Engineer: The target is the chemotaxis protein CheA, possibly just one domain of it, and the binder is a 72-residue minibinder.

Target sequence: MTIQECYKKMGADYENVLKRLYSEGMIRKFARMFLDDDSYPKLERSLKEENVEEAFRAAHTLKGVCQNLGFTNLYHPTYELTEVLRAGTLEGSKEWFDRVTEQYNITIDAIRAVQ

Starting binder: SGGIRRLLRQKAEDVLKAAFKRVKELYQEAEKESRGLSEEEAERVDEEKDRAIARVFKEAAEEYNAIMAQVQ

Computed backbone of the complex, before any changes:
Amino acid sequence: MTIQECYKKMGADYENVLKRLYSEGMIRKFARMFLDDDSYPKLERSLKEENVEEAFRAAHTLKGVCQNLGFTNLYHPTYELTEVLRAGTLEGSKEWFDRVTEQYNITIDAIRAVQ
Amino acid sequence: SGGIRRLLRQKAEDVLKAAFKRVKELYQEAEKESRGLSEEEAERVDEEKDRAIARVFKEAAEEYNAIMAQVQ
């Protein structure tokens, strides 16, 4: 799979990502670095532990990473989860986290399939 | 020689790794600055960090390209 096909699966406007990240080579490198990023693992763990403050921090970081790397389909539920957690409660967070998890797995699989 | 090319490629990759780490640090700073703020106020803090992030990507791209020109 090409990096362009990967970004299409992510719902991204690839030309806008190119303008932000300057080259296909940089896009590929940053996308692969996301495979080792700990924001989603921290979010998952924090929610299991019901640590709302740490969950919010992890969700906010994940949102920023998705926005800058162009992971639009993952960005969307991550933004909503961030705002739920900003209120300081877990109320409503499970449904958004399930969507984050779904899109995270799609994103990770797509990046791993890039040639 | 090929050893020098490998070291330069690693240096270029380290530039991008540092940029990625710095972008994450900027969002962690934005989170700390926005504690107790409304959604609207927090978005303004995030928008301020976006300008710093844009500079991080620009400087990283320039440095990466300069190093890779030495590989070519």

Where do they meet?

Analyst: The binder's two helices lie across a mostly helical site. There the target offers a hydrophobic patch around Met26, Phe30 and Met33, the acidic pair Asp37 and Asp38, and a stretch from His60 to Asn68. All structures and outcomes here are computed predictions, not laboratory measurements.

Engineer: Each round alters the parent, the best binder so far. What does Leu16Phe/Gln28Phe/Phe57Ile do?

Analyst: Leu16 rests on target Met26, Lys29 and Phe30, Gln28 grazes target Thr61, and Phe57 meets target Leu21, Phe30 and Asn68. Predicted binding is far weaker. No reliable bound arrangement emerges. Reshaping two side chains beside target Phe30 may spoil the fit, but no replacement is isolated.

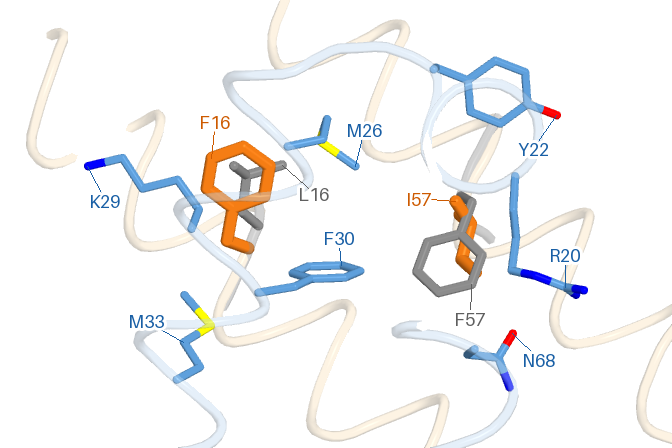
Phe57Ile and Leu16Phe near target Met26, Phe30 and Asn68, with old side chains gray, new ones orange and target residues blue. In every panel, a dashed line is a polar contact in that particular model; some don't hold up in repeat predictions, and the text doesn't count them.

Engineer: And Leu16Phe/Lys24Phe?

Analyst: Leu16 sits on the hydrophobic patch, while Lys24 touches target Thr61 and forms salt bridges with target Asp37 and Asp38. The predicted effect is strongly negative. Again the binder cannot be placed with confidence. Phenylalanine cannot pair with those acids, though Leu16Phe, common to both rounds, could also be responsible.

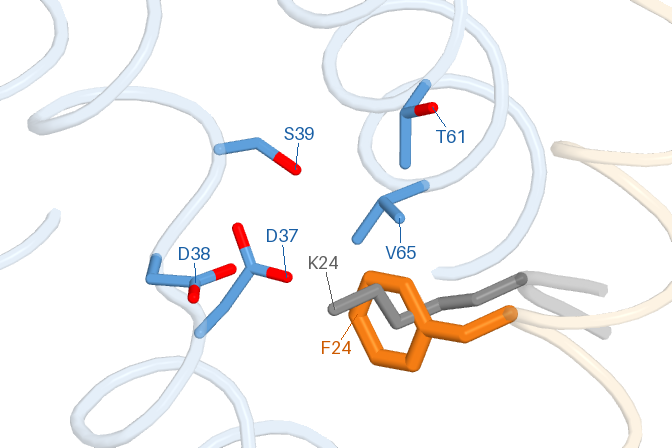
Lys24Phe beside target Asp37, Asp38 and Thr61.

Engineer: What about Ile53Gly?

Analyst: Ile53, in the second helix, only brushes target Asn68. Predicted binding is stronger, and this becomes the parent. Glycine hardly touches the target either, but contacts shift elsewhere: binder Val23 reaches target Asn68, and binder Phe20 trades target Phe30 and Val65 for Phe34. Removing bulk probably lets the helices settle differently.

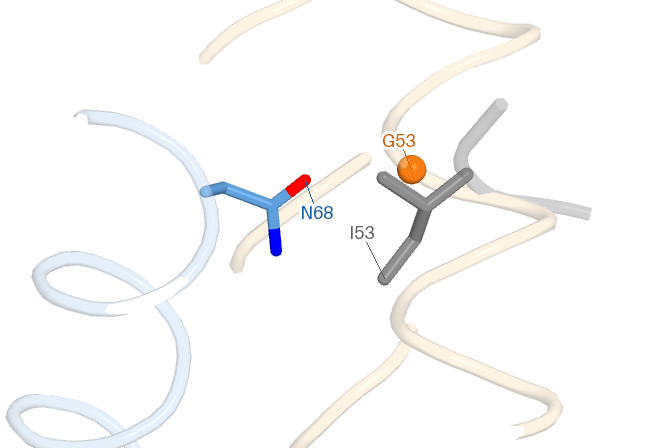
Ile53Gly beside target Asn68.

Engineer: How does Phe20Tyr/Tyr27Ile/Ala61Ile fare?

Analyst: Phe20 contacts target Met33, Phe34, Asp37 and Leu69. Tyr27 lies on target His60 and Gly64, hydrogen bonding to His60 and Asn68, and Ala61 touches target Tyr22 and Met26. The predicted effect is positive, so all three are carried forward. Tyr20 packs against target Phe30 and Met33 and hydrogen bonds to Asp37. Ile27 covers target His60, Thr61, Gly64 and Val65, and Ile61 adds target Leu21 and Phe30. Fuller hydrophobic packing and a partner for the acid plausibly help, though the credit cannot be divided.

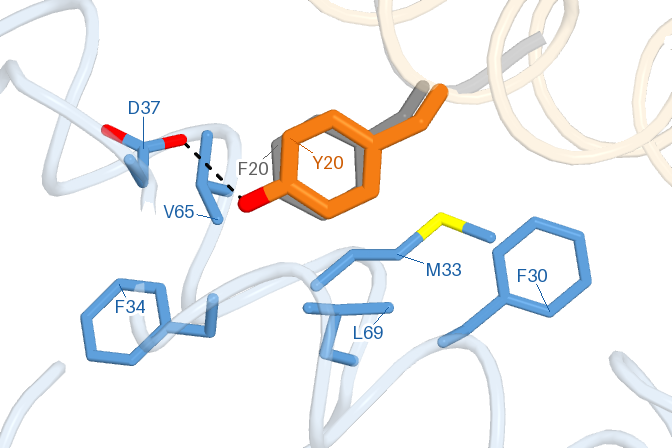
Phe20Tyr among target Phe30, Met33 and Asp37.

Engineer: What happens with Leu16Arg/Ile27Ser/Glu31Gln?

Analyst: Leu16 and Ile27 hold the contacts already described, and Glu31 leans on target Phe56 and His60. Predicted binding is about the same, and the parent stays. Arg16 lies against target Lys29, Phe30 and Met33, its long chain perhaps standing in for leucine. Ser27 has only a backbone hydrogen bond with target His60, while Gln31 adds target Arg57. Gains may offset losses.

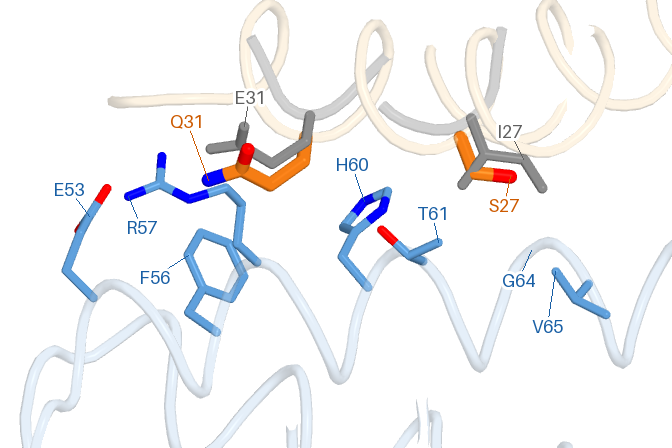
Ile27Ser and Glu31Gln near target Phe56, Arg57 and His60.

Engineer: And Lys24His alone?

Analyst: Lys24 pairs with target Asp37 and Asp38 and touches Val65. The predicted effect is neutral, so lysine remains. His24 hydrogen bonds to target Asp37 and contacts Thr61, suggesting that another polar partner can substitute for the salt bridges.

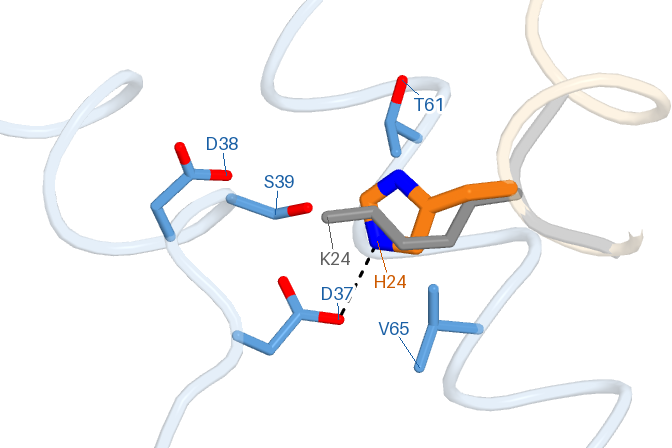
Lys24His beside target Asp37, Asp38 and Thr61.

Engineer: What does Asp50Gln/Ala54Ile give?

Analyst: In the second helix, Asp50 forms a salt bridge with target Arg20, which Ala54 scarcely reaches. Predicted binding holds level, and neither replacement is kept. Gln50 hydrogen bonds to target Gln67 and Ile54 rests on target Arg20, possibly compensating for the lost charge pair.

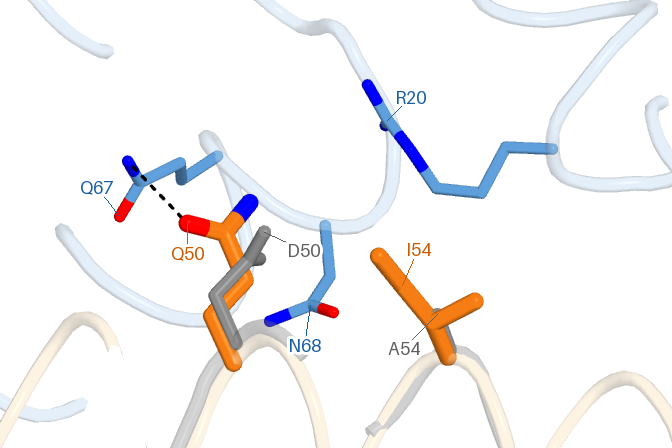
Asp50Gln and Ala54Ile near target Arg20 and Gln67.

Engineer: How about Tyr20Glu/Asp46Asn/Phe57Trp?

Analyst: Tyr20 engages target Phe30, Met33 and Asp37, Asp46 skims target His60, and Phe57 sits among target Arg20, Leu21, Phe30 and Asn68. Predicted binding is much weaker than the parent's. There is no dependable complex to inspect. Glutamate would bring negative charge beside target Asp37, and tryptophan may be too large, so either could contribute.

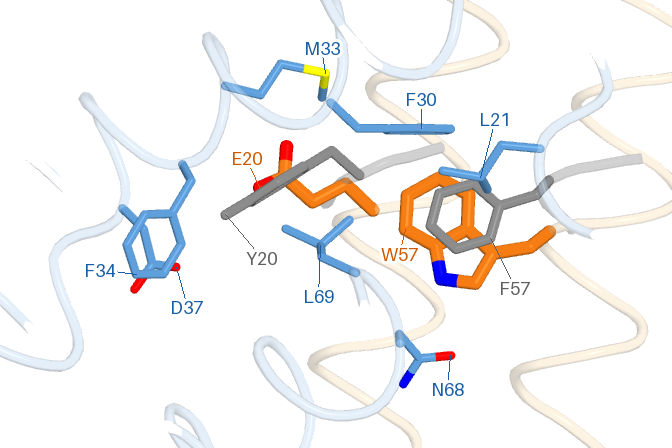
Tyr20Glu and Phe57Trp near target Leu21, Phe30 and Asp37.

Engineer: And Arg35Ala/Asp50Pro/Phe57Asn?

Analyst: Arg35, in the binder's loop, lies near the like charge of target Arg57. Asp50 and Phe57 both engage target Arg20, with Phe57 also on Leu21, Phe30 and Asn68. The predicted effect is negative. Ala35 has no stable contact, Pro50 grazes target Gln67, and Asn57 retains only target Leu21 and Phe30. Lost aromatic packing or proline straining the helix may outweigh any relief from repulsion.

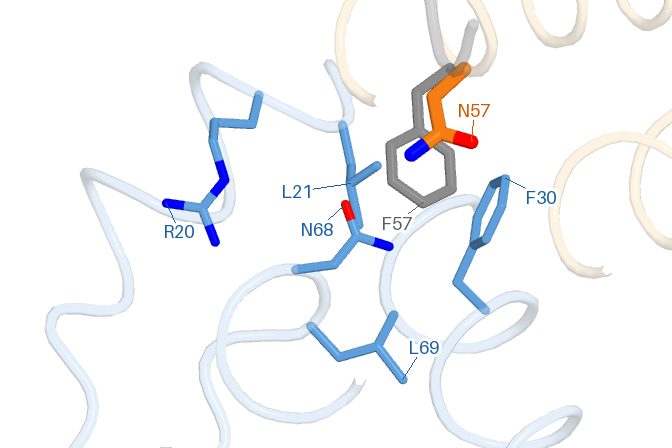
Phe57Asn among target Arg20, Leu21, Phe30 and Asn68.

Engineer: What comes of Ala30Leu/Tyr64Leu?

Analyst: Binder Ala30 has no lasting target contact, while Tyr64 covers target Met26 and Lys29. Predicted binding weakens sharply. Leu30 finds no partner, Leu64 keeps only target Met26, and binder Ile61 loses target Phe30. The ring may support this end of the interface, although Leu30 could instead disturb the binder's own packing.

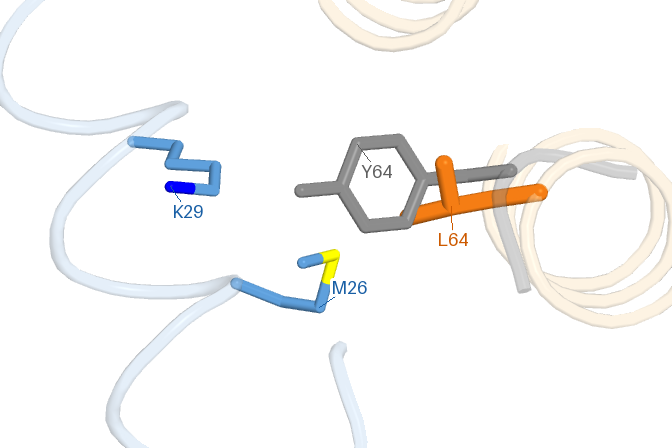
Tyr64Leu beside target Met26 and Lys29.

Engineer: What about Tyr20Trp/Ala42Lys/Arg55Glu?

Analyst: Of these, only Tyr20 consistently touches the target, at Phe30, Met33 and Asp37. Little changes in predicted binding, so the parent stands. Trp20 lacks the hydrogen bond but contacts target Phe30, Met33, Val65 and Leu69, so broader packing may compensate. Lys42 and Glu55 stay out of the interface.

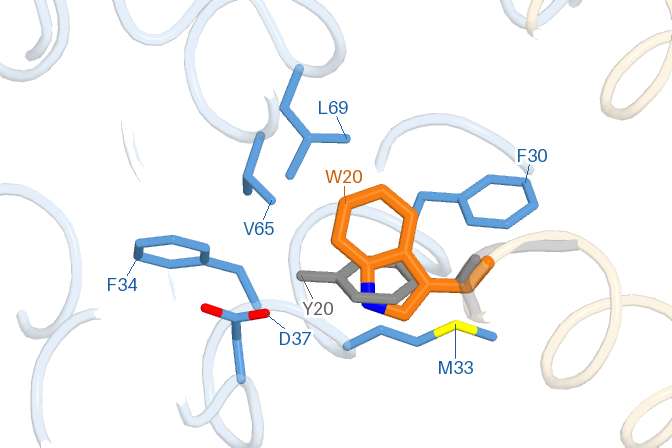
Tyr20Trp among target Phe30, Met33, Val65 and Leu69.

Engineer: And Ser34Gln/Ile61Lys?

Analyst: Ser34 has no regular partner, and Ile61 spans target Leu21, Tyr22, Met26 and Phe30. The predicted effect is roughly nil, and the parent is retained. Lys61 keeps target Tyr22 and Met26, presumably through its hydrocarbon stem. Gln34 gains hydrogen bonds to target His60 and Arg86, which may balance the lost packing.

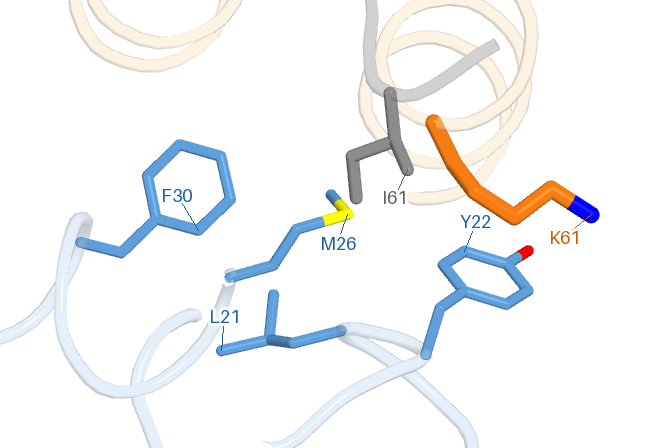
Ile61Lys near target Leu21, Tyr22, Met26 and Phe30.

Engineer: How does Tyr20Phe/Glu31Lys/Tyr64Met compare?

Analyst: Tyr20 hydrogen bonds to target Asp37, Glu31 contacts target Phe56 and His60, and Tyr64 lies over target Met26 and Lys29. There is a large negative predicted effect. Phe20 packs well but loses that bond, Lys31 brings positive charge near target Arg57, and Met64 loses target Lys29. Binder Ile61 also leaves target Phe30, as in the round with Tyr64Leu. That repetition points toward Tyr64 without isolating it.

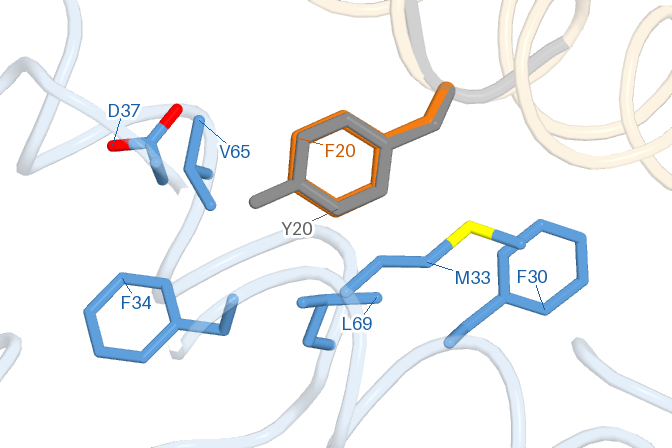
Tyr20Phe among target Phe30, Met33 and Asp37.

Engineer: What does Glu13Leu/Gly53Asn do?

Analyst: Glu13 makes a salt bridge with target Lys29, and Gly53 just reaches target Arg20. Predicted binding is essentially unchanged, and neither is adopted. Leu13 brushes target Lys29 and Met33, while Asn53 settles against target Asn68. The salt bridge seems dispensable, and position 53 apparently accepts a modest polar side chain.

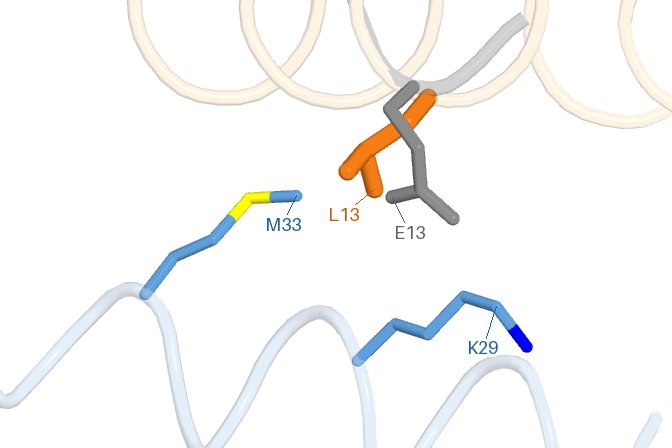
Glu13Leu beside target Lys29 and Met33.

Engineer: And Gln28Met/Glu39Pro/Lys58Arg?

Analyst: Gln28 grazes target Thr61, Glu39 has no persistent contact in this parent, and Lys58 rests on target Tyr22. The predicted effect is neutral, leaving the parent in place. The new residues repeat that contact pattern, which probably explains the tie.

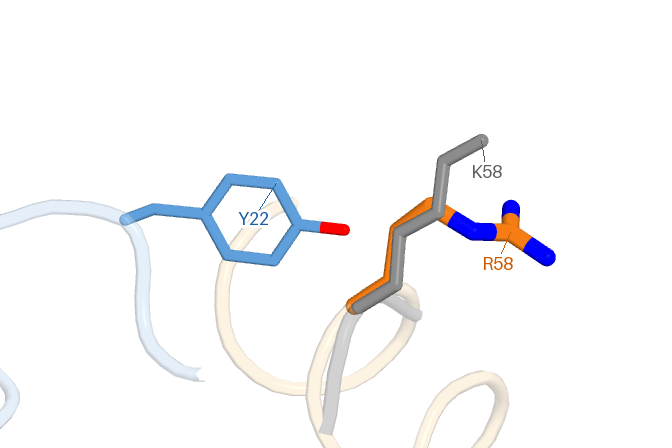
Lys58Arg beside target Tyr22.

Engineer: What happens with Asp46Gln/Asp50Tyr?

Analyst: Asp46 lightly touches target His60, and Asp50 pairs with target Arg20. Predicted binding comes out stronger, making this the parent. Gln46 remains marginal, but Tyr50 packs against target Arg20, Gln67 and Asn68 and has a backbone hydrogen bond with Arg20. The ring's wider coverage is the likelier cause, though removing the charge at position 46 may contribute.

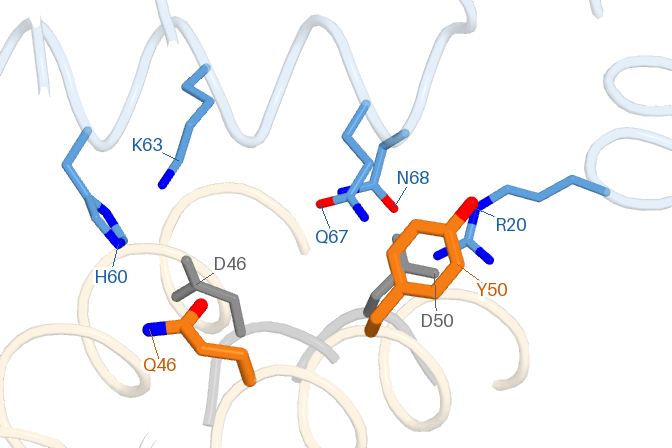
Asp50Tyr and Asp46Gln near target Arg20, His60, Gln67 and Asn68.

Engineer: How about Gln28Asn/Gly53Trp?

Analyst: Both positions make only faint contact, Gln28 with target Thr61 and Gly53 with target Arg20. The pair has a negative predicted effect. Asn28 skims target Arg57, and Trp53 lies on target Asn68, which binder Val23 and Tyr50 both lose. As with the original isoleucine, a bulky hydrophobic group here seems to crowd out its neighbours.

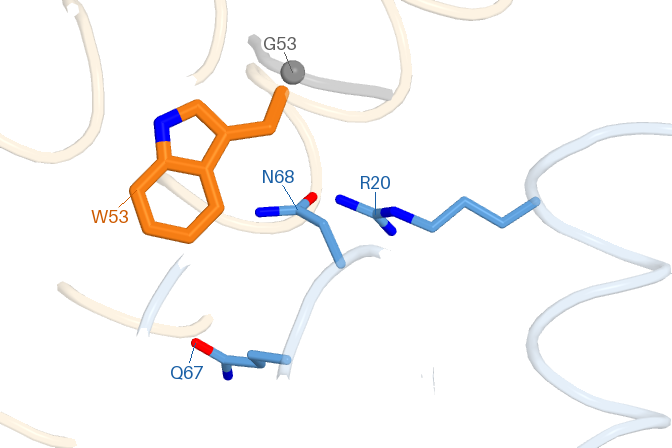
Gly53Trp near target Arg20, Gln67 and Asn68.

Engineer: And Glu13Trp/Ile27Phe/Tyr50Ala?

Analyst: Glu13 pairs with target Lys29, Ile27 covers target His60, Thr61, Gly64 and Val65, and Tyr50 spans target Arg20, Gln67 and Asn68. Predicted binding is weaker. Trp13 packs against target Lys29 and Met33, Phe27 reaches target Asn68 but loses Thr61 and Val65, and Ala50 gives up target Arg20. Losing the tyrosine ring or fitting less well at position 27 could explain it.

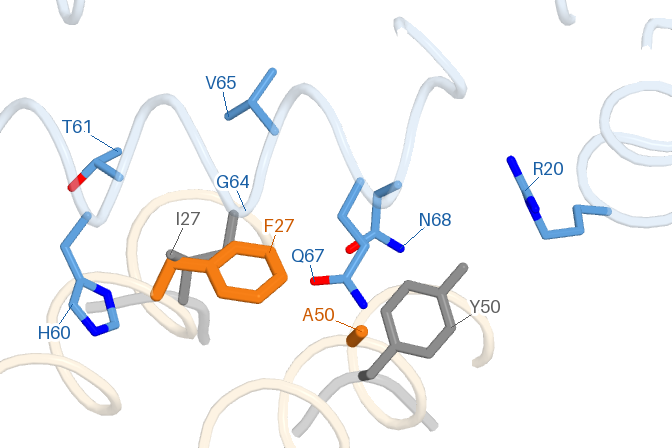
Ile27Phe and Tyr50Ala near target Arg20, His60, Gly64 and Asn68.

Engineer: Which design ranks best overall?

Analyst: The one carrying Phe20Tyr/Tyr27Ile/Asp46Gln/Asp50Tyr/Ile53Gly/Ala61Ile. Its predicted binding is far stronger than the starting binder's, and its interface is modelled with confidence.

Its sequence: SGGIRRLLRQKAEDVLKAAYKRVKELIQEAEKESRGLSEEEAERVQEEKYRAGARVFKEAIEEYNAIMAQVQ

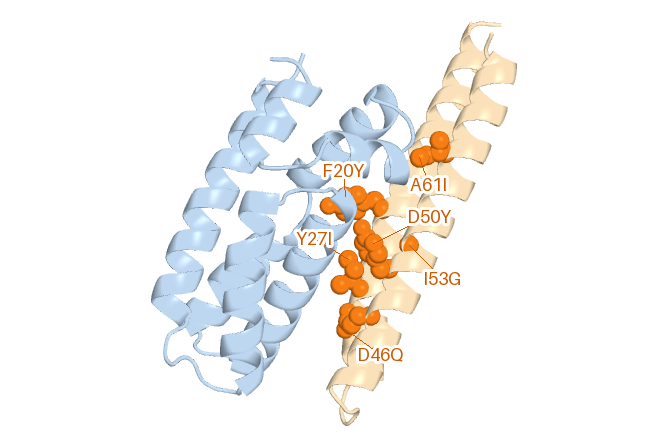
The whole final complex, with the target pale blue, the binder pale orange and side chains that differ from the start as orange spheres.

Engineer: So what does this target want from a binder?

Analyst: The predictions favor covering the target's hydrophobic patch with binder Leu16, an aromatic residue at 20, Phe57, Ile61 and Tyr64. Along the target's His60 to Asn68 stretch, they favor binder Ile27 and Tyr50, with glycine or asparagine at 53. Facing target Asp37, lysine and histidine serve about equally at binder position 24. There is some latitude, since variants with Arg16, Ser27 or Lys61 hold level alongside other replacements, and binder positions 42 and 55 appear tolerant.

The predictions disfavor bulky hydrophobic residues at binder position 53. They also go against variants that replace Phe57 or Tyr64, put phenylalanine at 16 or 24, put proline or alanine at 50, or introduce like charges beside target Asp37 or Arg57. Those warnings rest on combined replacements, so each individual one is less certain.